# Designing a minibinder against a HEPN domain protein

The target is a HEPN domain-containing protein from Enterobacterales.

Target sequence: MAKLPFTKQELTRAWRDATAVSNVEARQNPHRLLLFYAVECGLKAVFLTQRNLDIIDEDNAVILSHDLNKIANLVLLPKAQLLPEGVSMKNCNINKTSTPRNCHVSQLNQVWRYGGKLTGPGTITDLMLEQKLLQINAWINKEL

Starting binder sequence: MTKEEEKRLLELLEKYKKDADFIIEFNISMYKETGKAYEGEDPDAPDDYKEFLRLLAKFVKEVL

Predicted structure:
Amino acid sequence: MAKLPFTKQELTRAWRDATAVSNVEARQNPHRLLLFYAVECGLKAVFLTQRNLDIIDEDNAVILSHDLNKIANLVLLPKAQLLPEGVSMKNCNINKTSTPRNCHVSQLNQVWRYGGKLTGPGTITDLMLEQKLLQINAWINKEL
Amino acid sequence: MTKEEEKRLLELLEKYKKDADFIIEFNISMYKETGKAYEGEDPDAPDDYKEFLRLLAKFVKEVL
Repeated sequence: MAKLPFTKQELTRAWRDATAVSNVEARQNPHRLLLFYAVECGLKAVFLTQRNLDIIDEDNAVILSHDLNKIANLVLLPKAQLLPEGVSMKNCNINKTSTPRNCHVSQLNQVWRYGGKLTGPGTITDLMLEQKLLQINAWINKEL
Repeated sequence: MTKEEEKRLLELLEKYKKDADFIIEFNISMYKETGKAYEGEDPDAPDDYKEFLRLLAKFVKEVL
């Protein structure tokens, strides 16, 4: 199924709007999900800006995914500001066996969409990722 | 920090090494931005992880 094309102006507006709606004092998963989408749109807008393009064409649509670190690397976000490649949810019991749940950075939207929580022992938390996304948004604002 | 606390922090850094760099950077950034060190948010975390965060907070306060 072909993806809908979106312009730089549409992506920039989505970045601003989703950022604004997510800007609450005690964020919950829906706000984190909006912040995830805001950063994705913002990084895509920076990608188009850097290449003097107005729209994501078919070839670039294949490259630009929900993997925020992949997009961030394409736009040369400083490596210190990248999200961790993997995080973990709390183990769950499957047939009485404690089963690890390791999440790739590209799955953060699924974690927050389906009510997951990254407050398990010895892992990077939702708050830590939320703060990193805010830092990336600040970088995006300077680049646009 | 005491010598014993520094030794314990190094042991816990090794245990949690997978995420240590990210957690350290978060603690430094939070302290610089807010003046408050991060000391955890999960009451169900293992006791040694809570100890790790407390010792890291103490280290960050002393270095910065």

Every structure and every change in binding described here is a computed prediction, not a measurement.

## Helix 2 and the following loop

The first mutant carries Asp19→Pro in the binder's helix 2, where the aspartate rests against target Ile124. Computed binding goes down sharply, and the starting design remains the running best. No reliable complex is predicted. Proline removes both the carboxylate and a backbone NH, and either loss could unsettle this part of the helix.

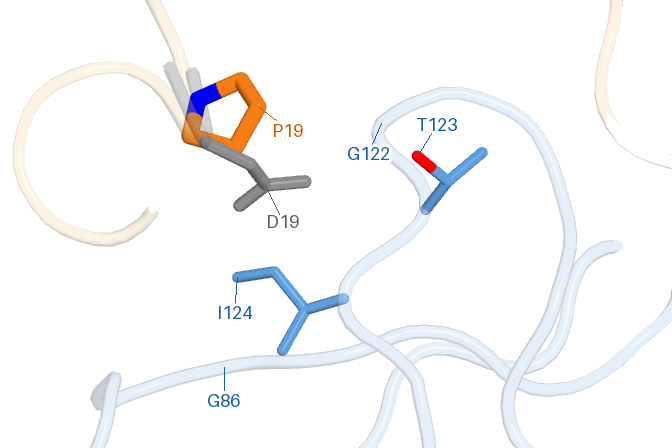
Asp19→Pro near target Gly122, Thr123 and Ile124, with the old side chain gray, the new one orange and target residues blue. The close-ups each come from a single predicted structure, whose polar contacts are dashed; the text goes by what most predictions agree on, which may be fewer bonds.

The next mutant combines Glu33→Asp and Glu41→Ile. Glu33 grazes target Gln131, while Glu41, in the loop, hydrogen-bonds to target Thr125 and touches Leu127. The pair sends computed binding far down and is dropped. The binder has no dependable placement, so neither substitution can be singled out.

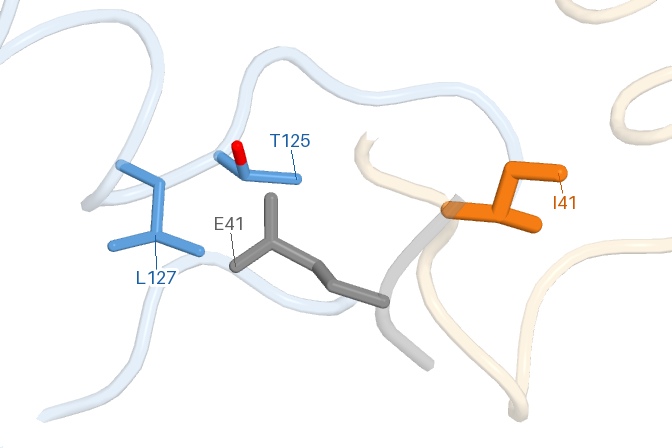
Glu41→Ile beside target Thr125 and Leu127.

Asp19→Glu lengthens the side chain on target Ile124 by one methylene group. Computed binding goes down, and aspartate stays. The bound arrangement is again uncertain. Since glutamate keeps the charge, aspartate's short reach may be what suits this position.

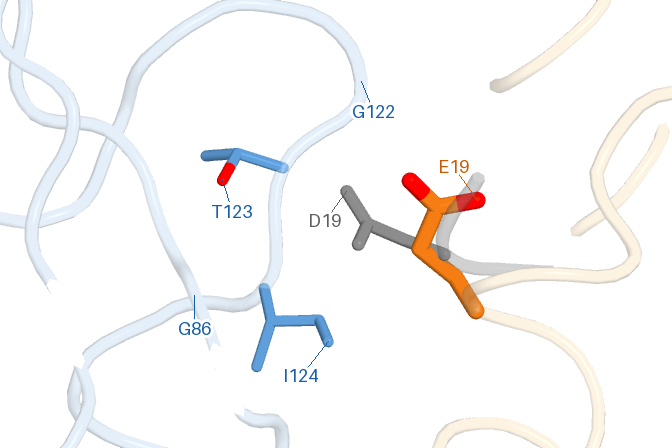
Asp19→Glu near target Gly122, Thr123 and Ile124.

Lys18→Leu replaces a helix 2 residue with no lasting target contact. Computed binding falls, so lysine is retained. There is no trustworthy complex to explain why.

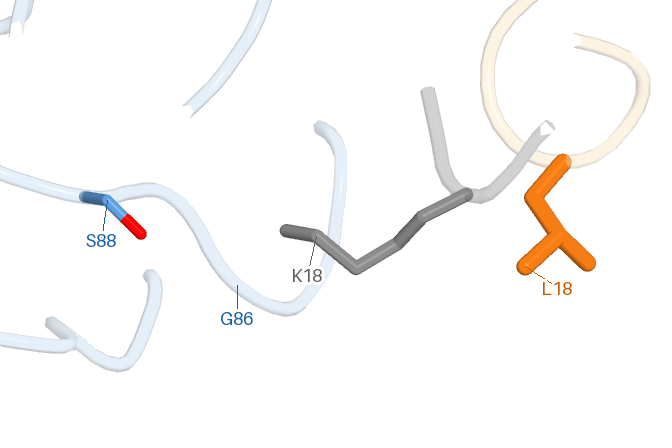
Lys18→Leu with target Gly86 and Ser88.

## Aromatic positions and helix 3

Phe22→Trp and Met30→Tyr come together in helix 2. Phe22 lies among target Pro84, Ile124, Met128 and Lys132, whereas Met30 has no regular partner. Computed binding goes up, and this mutant becomes the running best.

Trp22 keeps the old contacts, reaches target Leu129 and hydrogen-bonds to the backbone of Leu82. An indole plausibly suits this site because it offers a broad nonpolar face and an NH donor that phenylalanine lacks. Tyr30 meets target Gln131, however, and may share the credit. Among other shifts, binder Asp44 gains a salt bridge to target Lys117, and binder Glu41 loses its hydrogen bond.

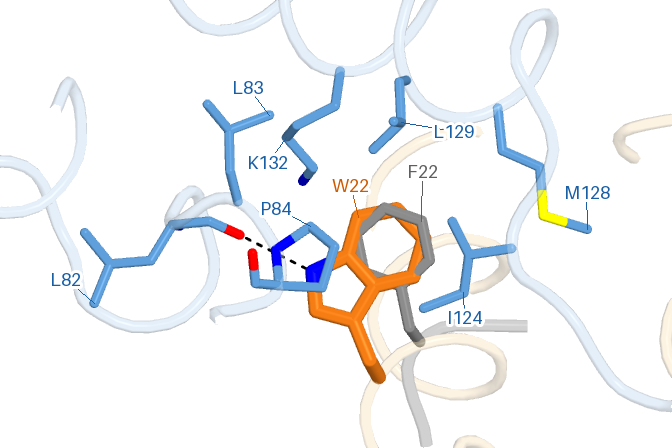
Phe22→Trp among target Leu82, Pro84, Ile124, Met128, Leu129 and Lys132.

Tyr16→Phe takes the hydroxyl off a loop residue lying against target Gly122. Computed binding is essentially unchanged, and the running best keeps tyrosine. Phenylalanine makes the same contact, suggesting that the hydroxyl adds little.

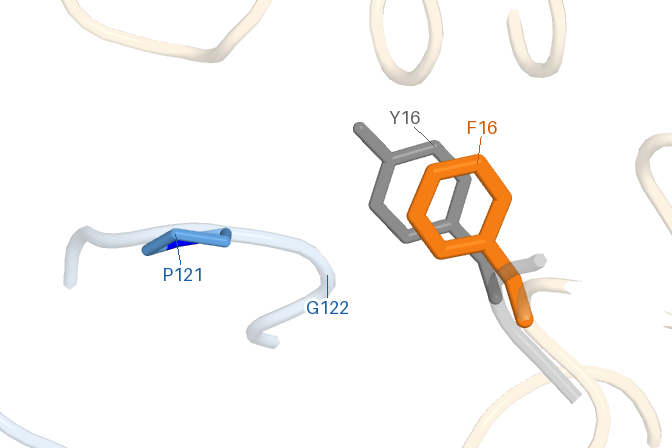
Tyr16→Phe beside target Pro121 and Gly122.

In helix 3, Tyr49→Ser and Leu53→Ala shorten two side chains. Tyr49 touches target Gly122 and hydrogen-bonds to the Thr123 backbone, while Leu53 contacts target Met128. Computed binding goes up greatly, and both substitutions are carried forward.

Ser49 only brushes the target, and Ala53 has no persistent contact. Yet binder Tyr16 and Ile23 now reach target Thr123, and binder Asp19 hydrogen-bonds to its backbone. Less bulk on helix 3 may let this target loop settle against helix 2, though the two substitutions cannot be weighed separately.

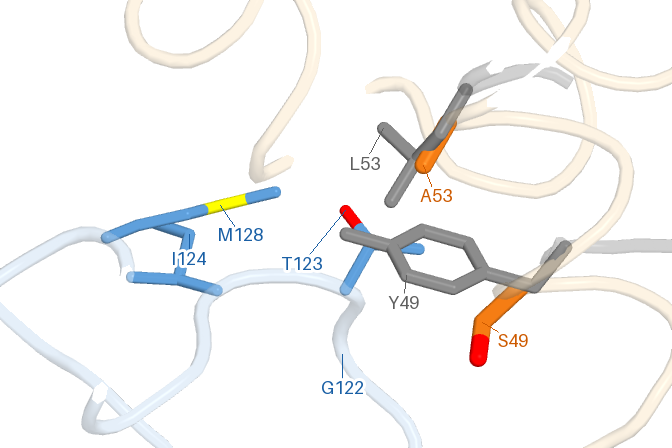
Tyr49→Ser and Leu53→Ala with target Gly122, Thr123, Ile124 and Met128.

Phe52→Leu alters a helix 3 residue that now rests on target Thr123. Computed binding rises, giving a new running best. Leucine holds the same contact, and binder Tyr16 regains one with target Gly122 that lapsed in the previous step. The smaller side chain probably accommodates the target loop more comfortably.

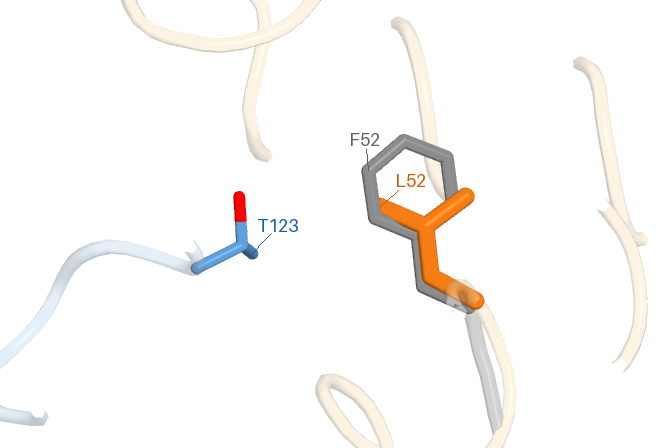
Phe52→Leu against target Thr123.

## The middle of helix 2 and the flanking loops

The next mutant pairs Tyr16→Ile with Phe26→Met. Tyr16 covers target Gly122 and Thr123, and Phe26 lies across target Met128 and Gln131. A large drop in computed binding follows, and both rings stay. Ile16 shifts to target Pro121, Met26 trades target Gln131 for Lys132, and binder Asp19 loses its hydrogen bond. New hydrogen bonds from binder Ser29 and Tyr38 apparently cannot make up for the altered packing.

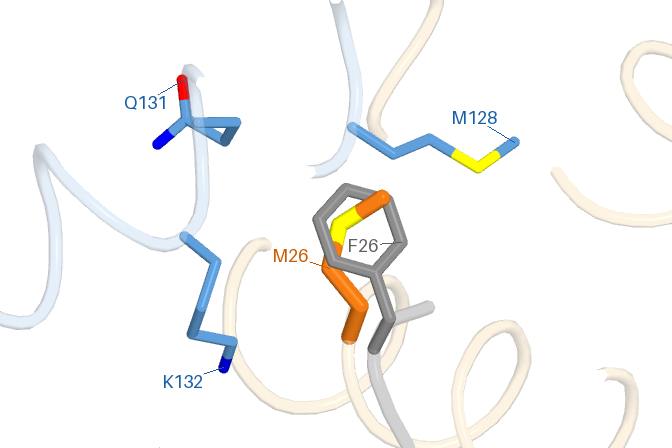
Phe26→Met with target Met128, Gln131 and Lys132.

Phe26→Glu, alone, exchanges the ring on target Met128 and Gln131 for an acid. Computed binding goes down steeply, and the mutant is set aside. No convincing complex emerges, perhaps because a carboxylate offers methionine little packing surface and is costly to take out of water.

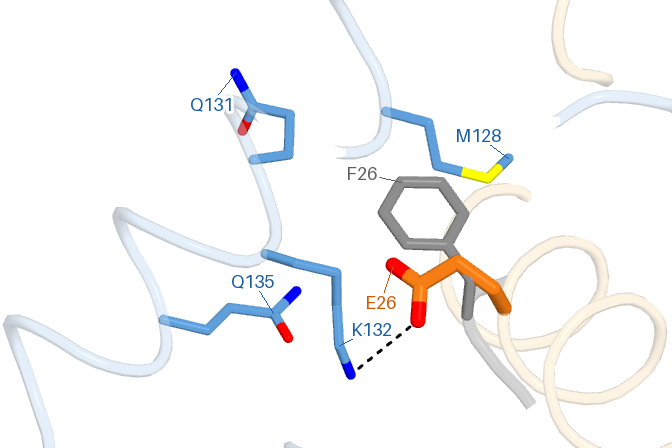
Phe26→Glu near target Met128, Gln131, Lys132 and Gln135.

Glu41→Trp changes a loop residue that by now only skims target Leu127. Computed binding declines, so glutamate remains. Despite its size, tryptophan makes no closer contact, and binder Tyr16 leaves target Gly122. The added nonpolar surface seems to find nothing to cover.

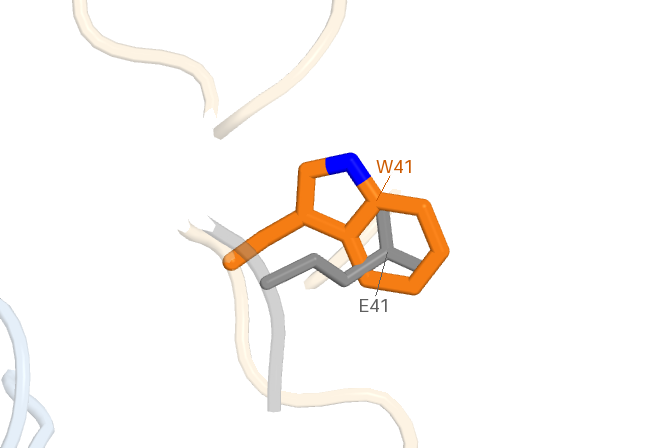
Glu41→Trp, with no target residue near enough to draw.

Phe26→Asn and Glu41→Asp revisit the ring on target Met128 and Gln131 and the acid near target Leu127. Together they bring computed binding far down, and neither is kept. The prediction cannot place the binder reliably. Loss of the ring is the likelier cause, given Phe26→Glu, but Asp41 may contribute.

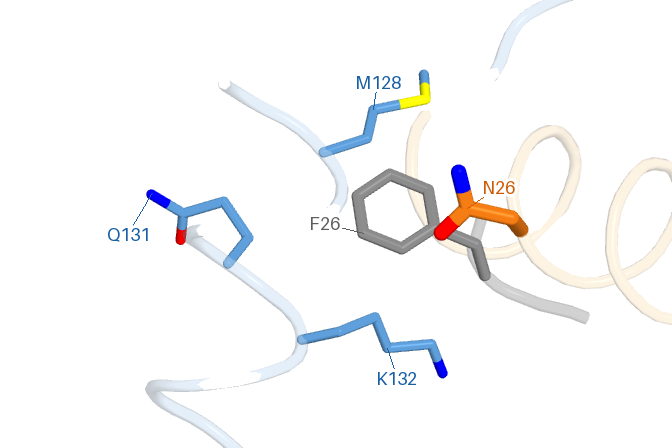
Phe26→Asn near target Met128, Gln131 and Lys132.

Glu25→Leu and Ser29→Asp affect two helix 2 residues, the first touching target Ala80 and the second hydrogen-bonding to target Gln135. Computed binding holds about level, and the running best stands. Leu25 still meets Ala80, while Asp29 forms a hydrogen bond to target Gln81 and a salt bridge to Lys132. These gains may simply offset the contacts that binder Ser29 and Glu33 previously made with target Gln135.

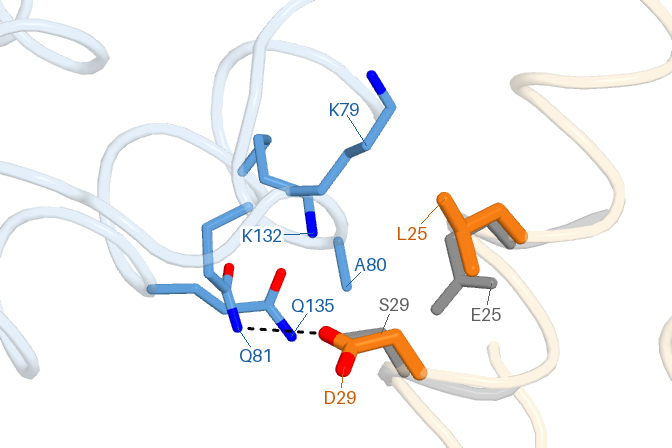
Glu25→Leu and Ser29→Asp with target Ala80, Gln81, Lys132 and Gln135.

Trp22→Phe is next combined with Phe26→Ile. Trp22 fills the site between target Pro84 and Met128 and bonds to the Leu82 backbone, while Phe26 spans target Met128 and Gln131. Computed binding falls a long way, and the pair is discarded. Phe22 keeps the packing partners but cannot donate the hydrogen bond, and Ile26 loses target Met128. Either loss could matter, and new bonds from binder Tyr38 to the target backbone do not rescue the mutant.

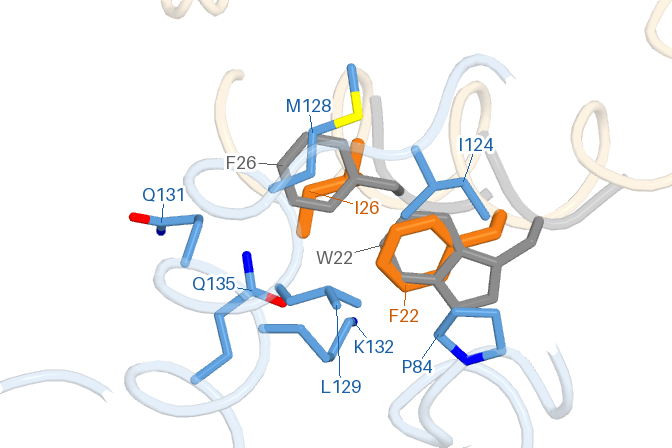
Trp22→Phe and Phe26→Ile among target Pro84, Ile124, Met128, Gln131 and Lys132.

Another mutant joins Trp22→Phe, at the same site, to Ile23→Val, which trims a side chain touching target Thr123 and Met128. Computed binding again goes down heavily, leaving the running best in place. Position 22 loses target Leu82, Met128 and Leu129, and Val23 no longer reaches target Thr123. Both mutants that restore Phe22 thus point to a role for tryptophan, although neither isolates it.

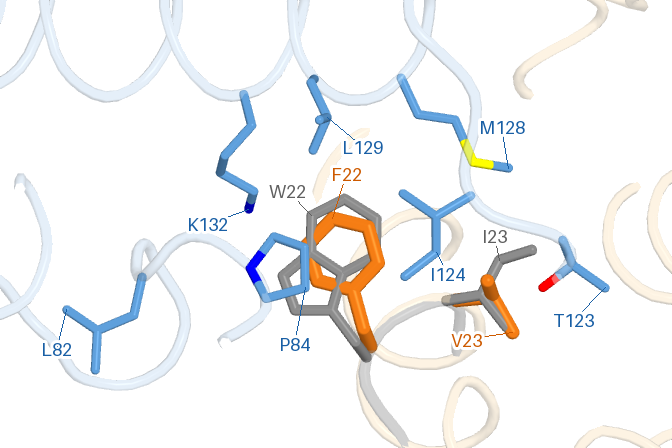
Trp22→Phe and Ile23→Val with target Leu82, Pro84, Thr123, Met128 and Leu129.

## The edges of the interface

Asp44→Asn neutralizes the loop residue paired with target Lys117, and the accompanying Leu52→Phe restores a ring where leucine touches target Thr123. Computed binding goes down, and neither is adopted. Both new residues lack stable target contacts. The earlier comparison at position 52 already favors leucine, so the cost of the lost salt bridge is unclear.

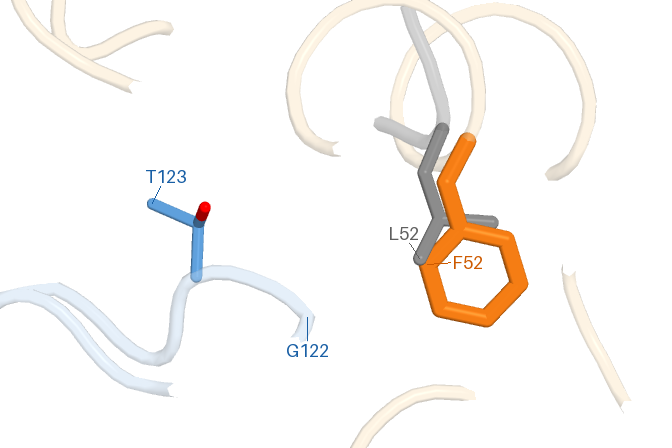
Leu52→Phe near target Gly122 and Thr123.

Asp42→His and Asp44→Ser remove two loop acids that form salt bridges with target Lys117. Asp42 also hydrogen-bonds to target Thr119 and sits near the like charge of target Asp126. The fall in computed binding is large, and both aspartates stay. No credible bound arrangement is found. The attractions made by this pair probably outweigh any repulsion from Asp126, though the acids may also shape their own loop.

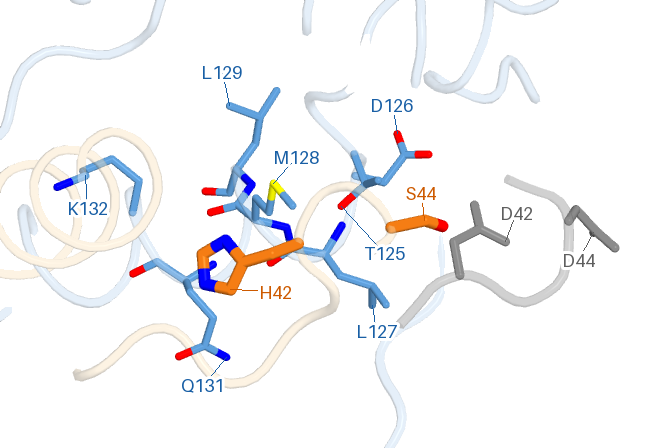
Asp42→His and Asp44→Ser, overlaid on the earlier design's pose, with target Thr125, Asp126, Leu127 and Met128.

Ser29→Asp returns alongside Tyr30→Gln. Ser29 bonds to target Gln135, and Tyr30 leans on target Gln131. Computed binding moves down, so the running best is unchanged. Asp29 again engages target Gln81 and Lys132, and Gln30 hydrogen-bonds to target Gln131 and Gln135. Since Asp29 is tolerated beside Leu25, the missing tyrosine is the likelier cause. Exposed hydrogen bonds compete with water and may be worth less than ring packing.

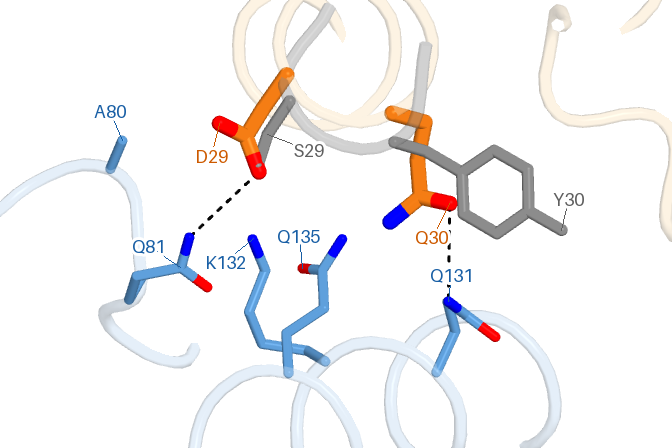
Ser29→Asp and Tyr30→Gln with target Gln81, Gln131, Lys132 and Gln135.

Asp21→Pro and Ser49→Leu alter a helix 2 residue with no consistent target contact and a helix 3 residue that lightly touches target Gly122 and Thr123. Computed binding goes down, and the mutant is not taken forward. Pro21 gains no contact, Leu49 presses on target Thr123, and binder Tyr16 loses target Gly122. Renewed bulk may crowd the target loop, or proline may strain the helix.

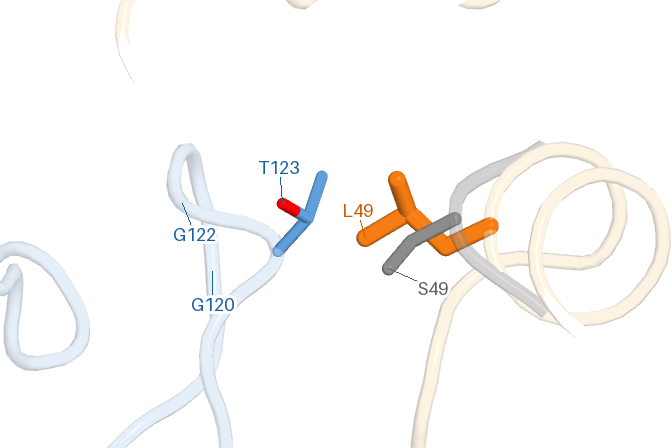
Ser49→Leu beside target Gly120, Gly122 and Thr123.

## What the target wants from a binder

The best design overall carries Phe22→Trp, Met30→Tyr, Tyr49→Ser, Phe52→Leu and Leu53→Ala. Its computed binding is far above that of the starting design, and its interface is predicted with confidence.

Final binder sequence: MTKEEEKRLLELLEKYKKDADWIIEFNISYYKETGKAYEGEDPDAPDDSKELARLLAKFVKEVL

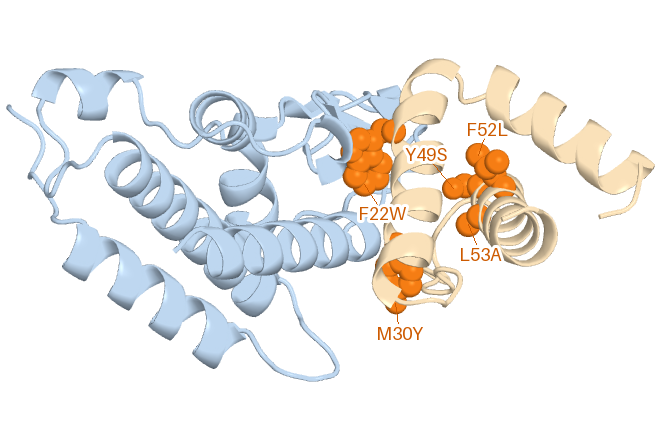
The whole final complex, with the target pale blue, the binder pale orange and side chains that differ from the start as orange spheres.

The predictions favor a nonpolar face on helix 2, centered on target Ile124 and Met128. Binder position 22 suits tryptophan, which combines broad packing with a hydrogen bond to the backbone of target Leu82. Position 26 suits phenylalanine, as every mutant that replaces it loses much computed binding. Binder Ile23 and Tyr30 extend this face, although the evidence for each comes from paired substitutions.

Around target Gly122 and Thr123, the predictions favor a binder with an aromatic ring at 16, aspartate at 19, leucine at 52 and small side chains at 49 and 53 taken together. They also favor keeping the loop acids at 42 and 44 opposite target Lys117. Binder positions 25 and 29 appear more tolerant.

The changes to avoid, by these predictions, are polar residues at 26, proline or glutamate at 19, leucine at 18, large nonpolar residues at 41 and added bulk where helix 3 meets the target loop.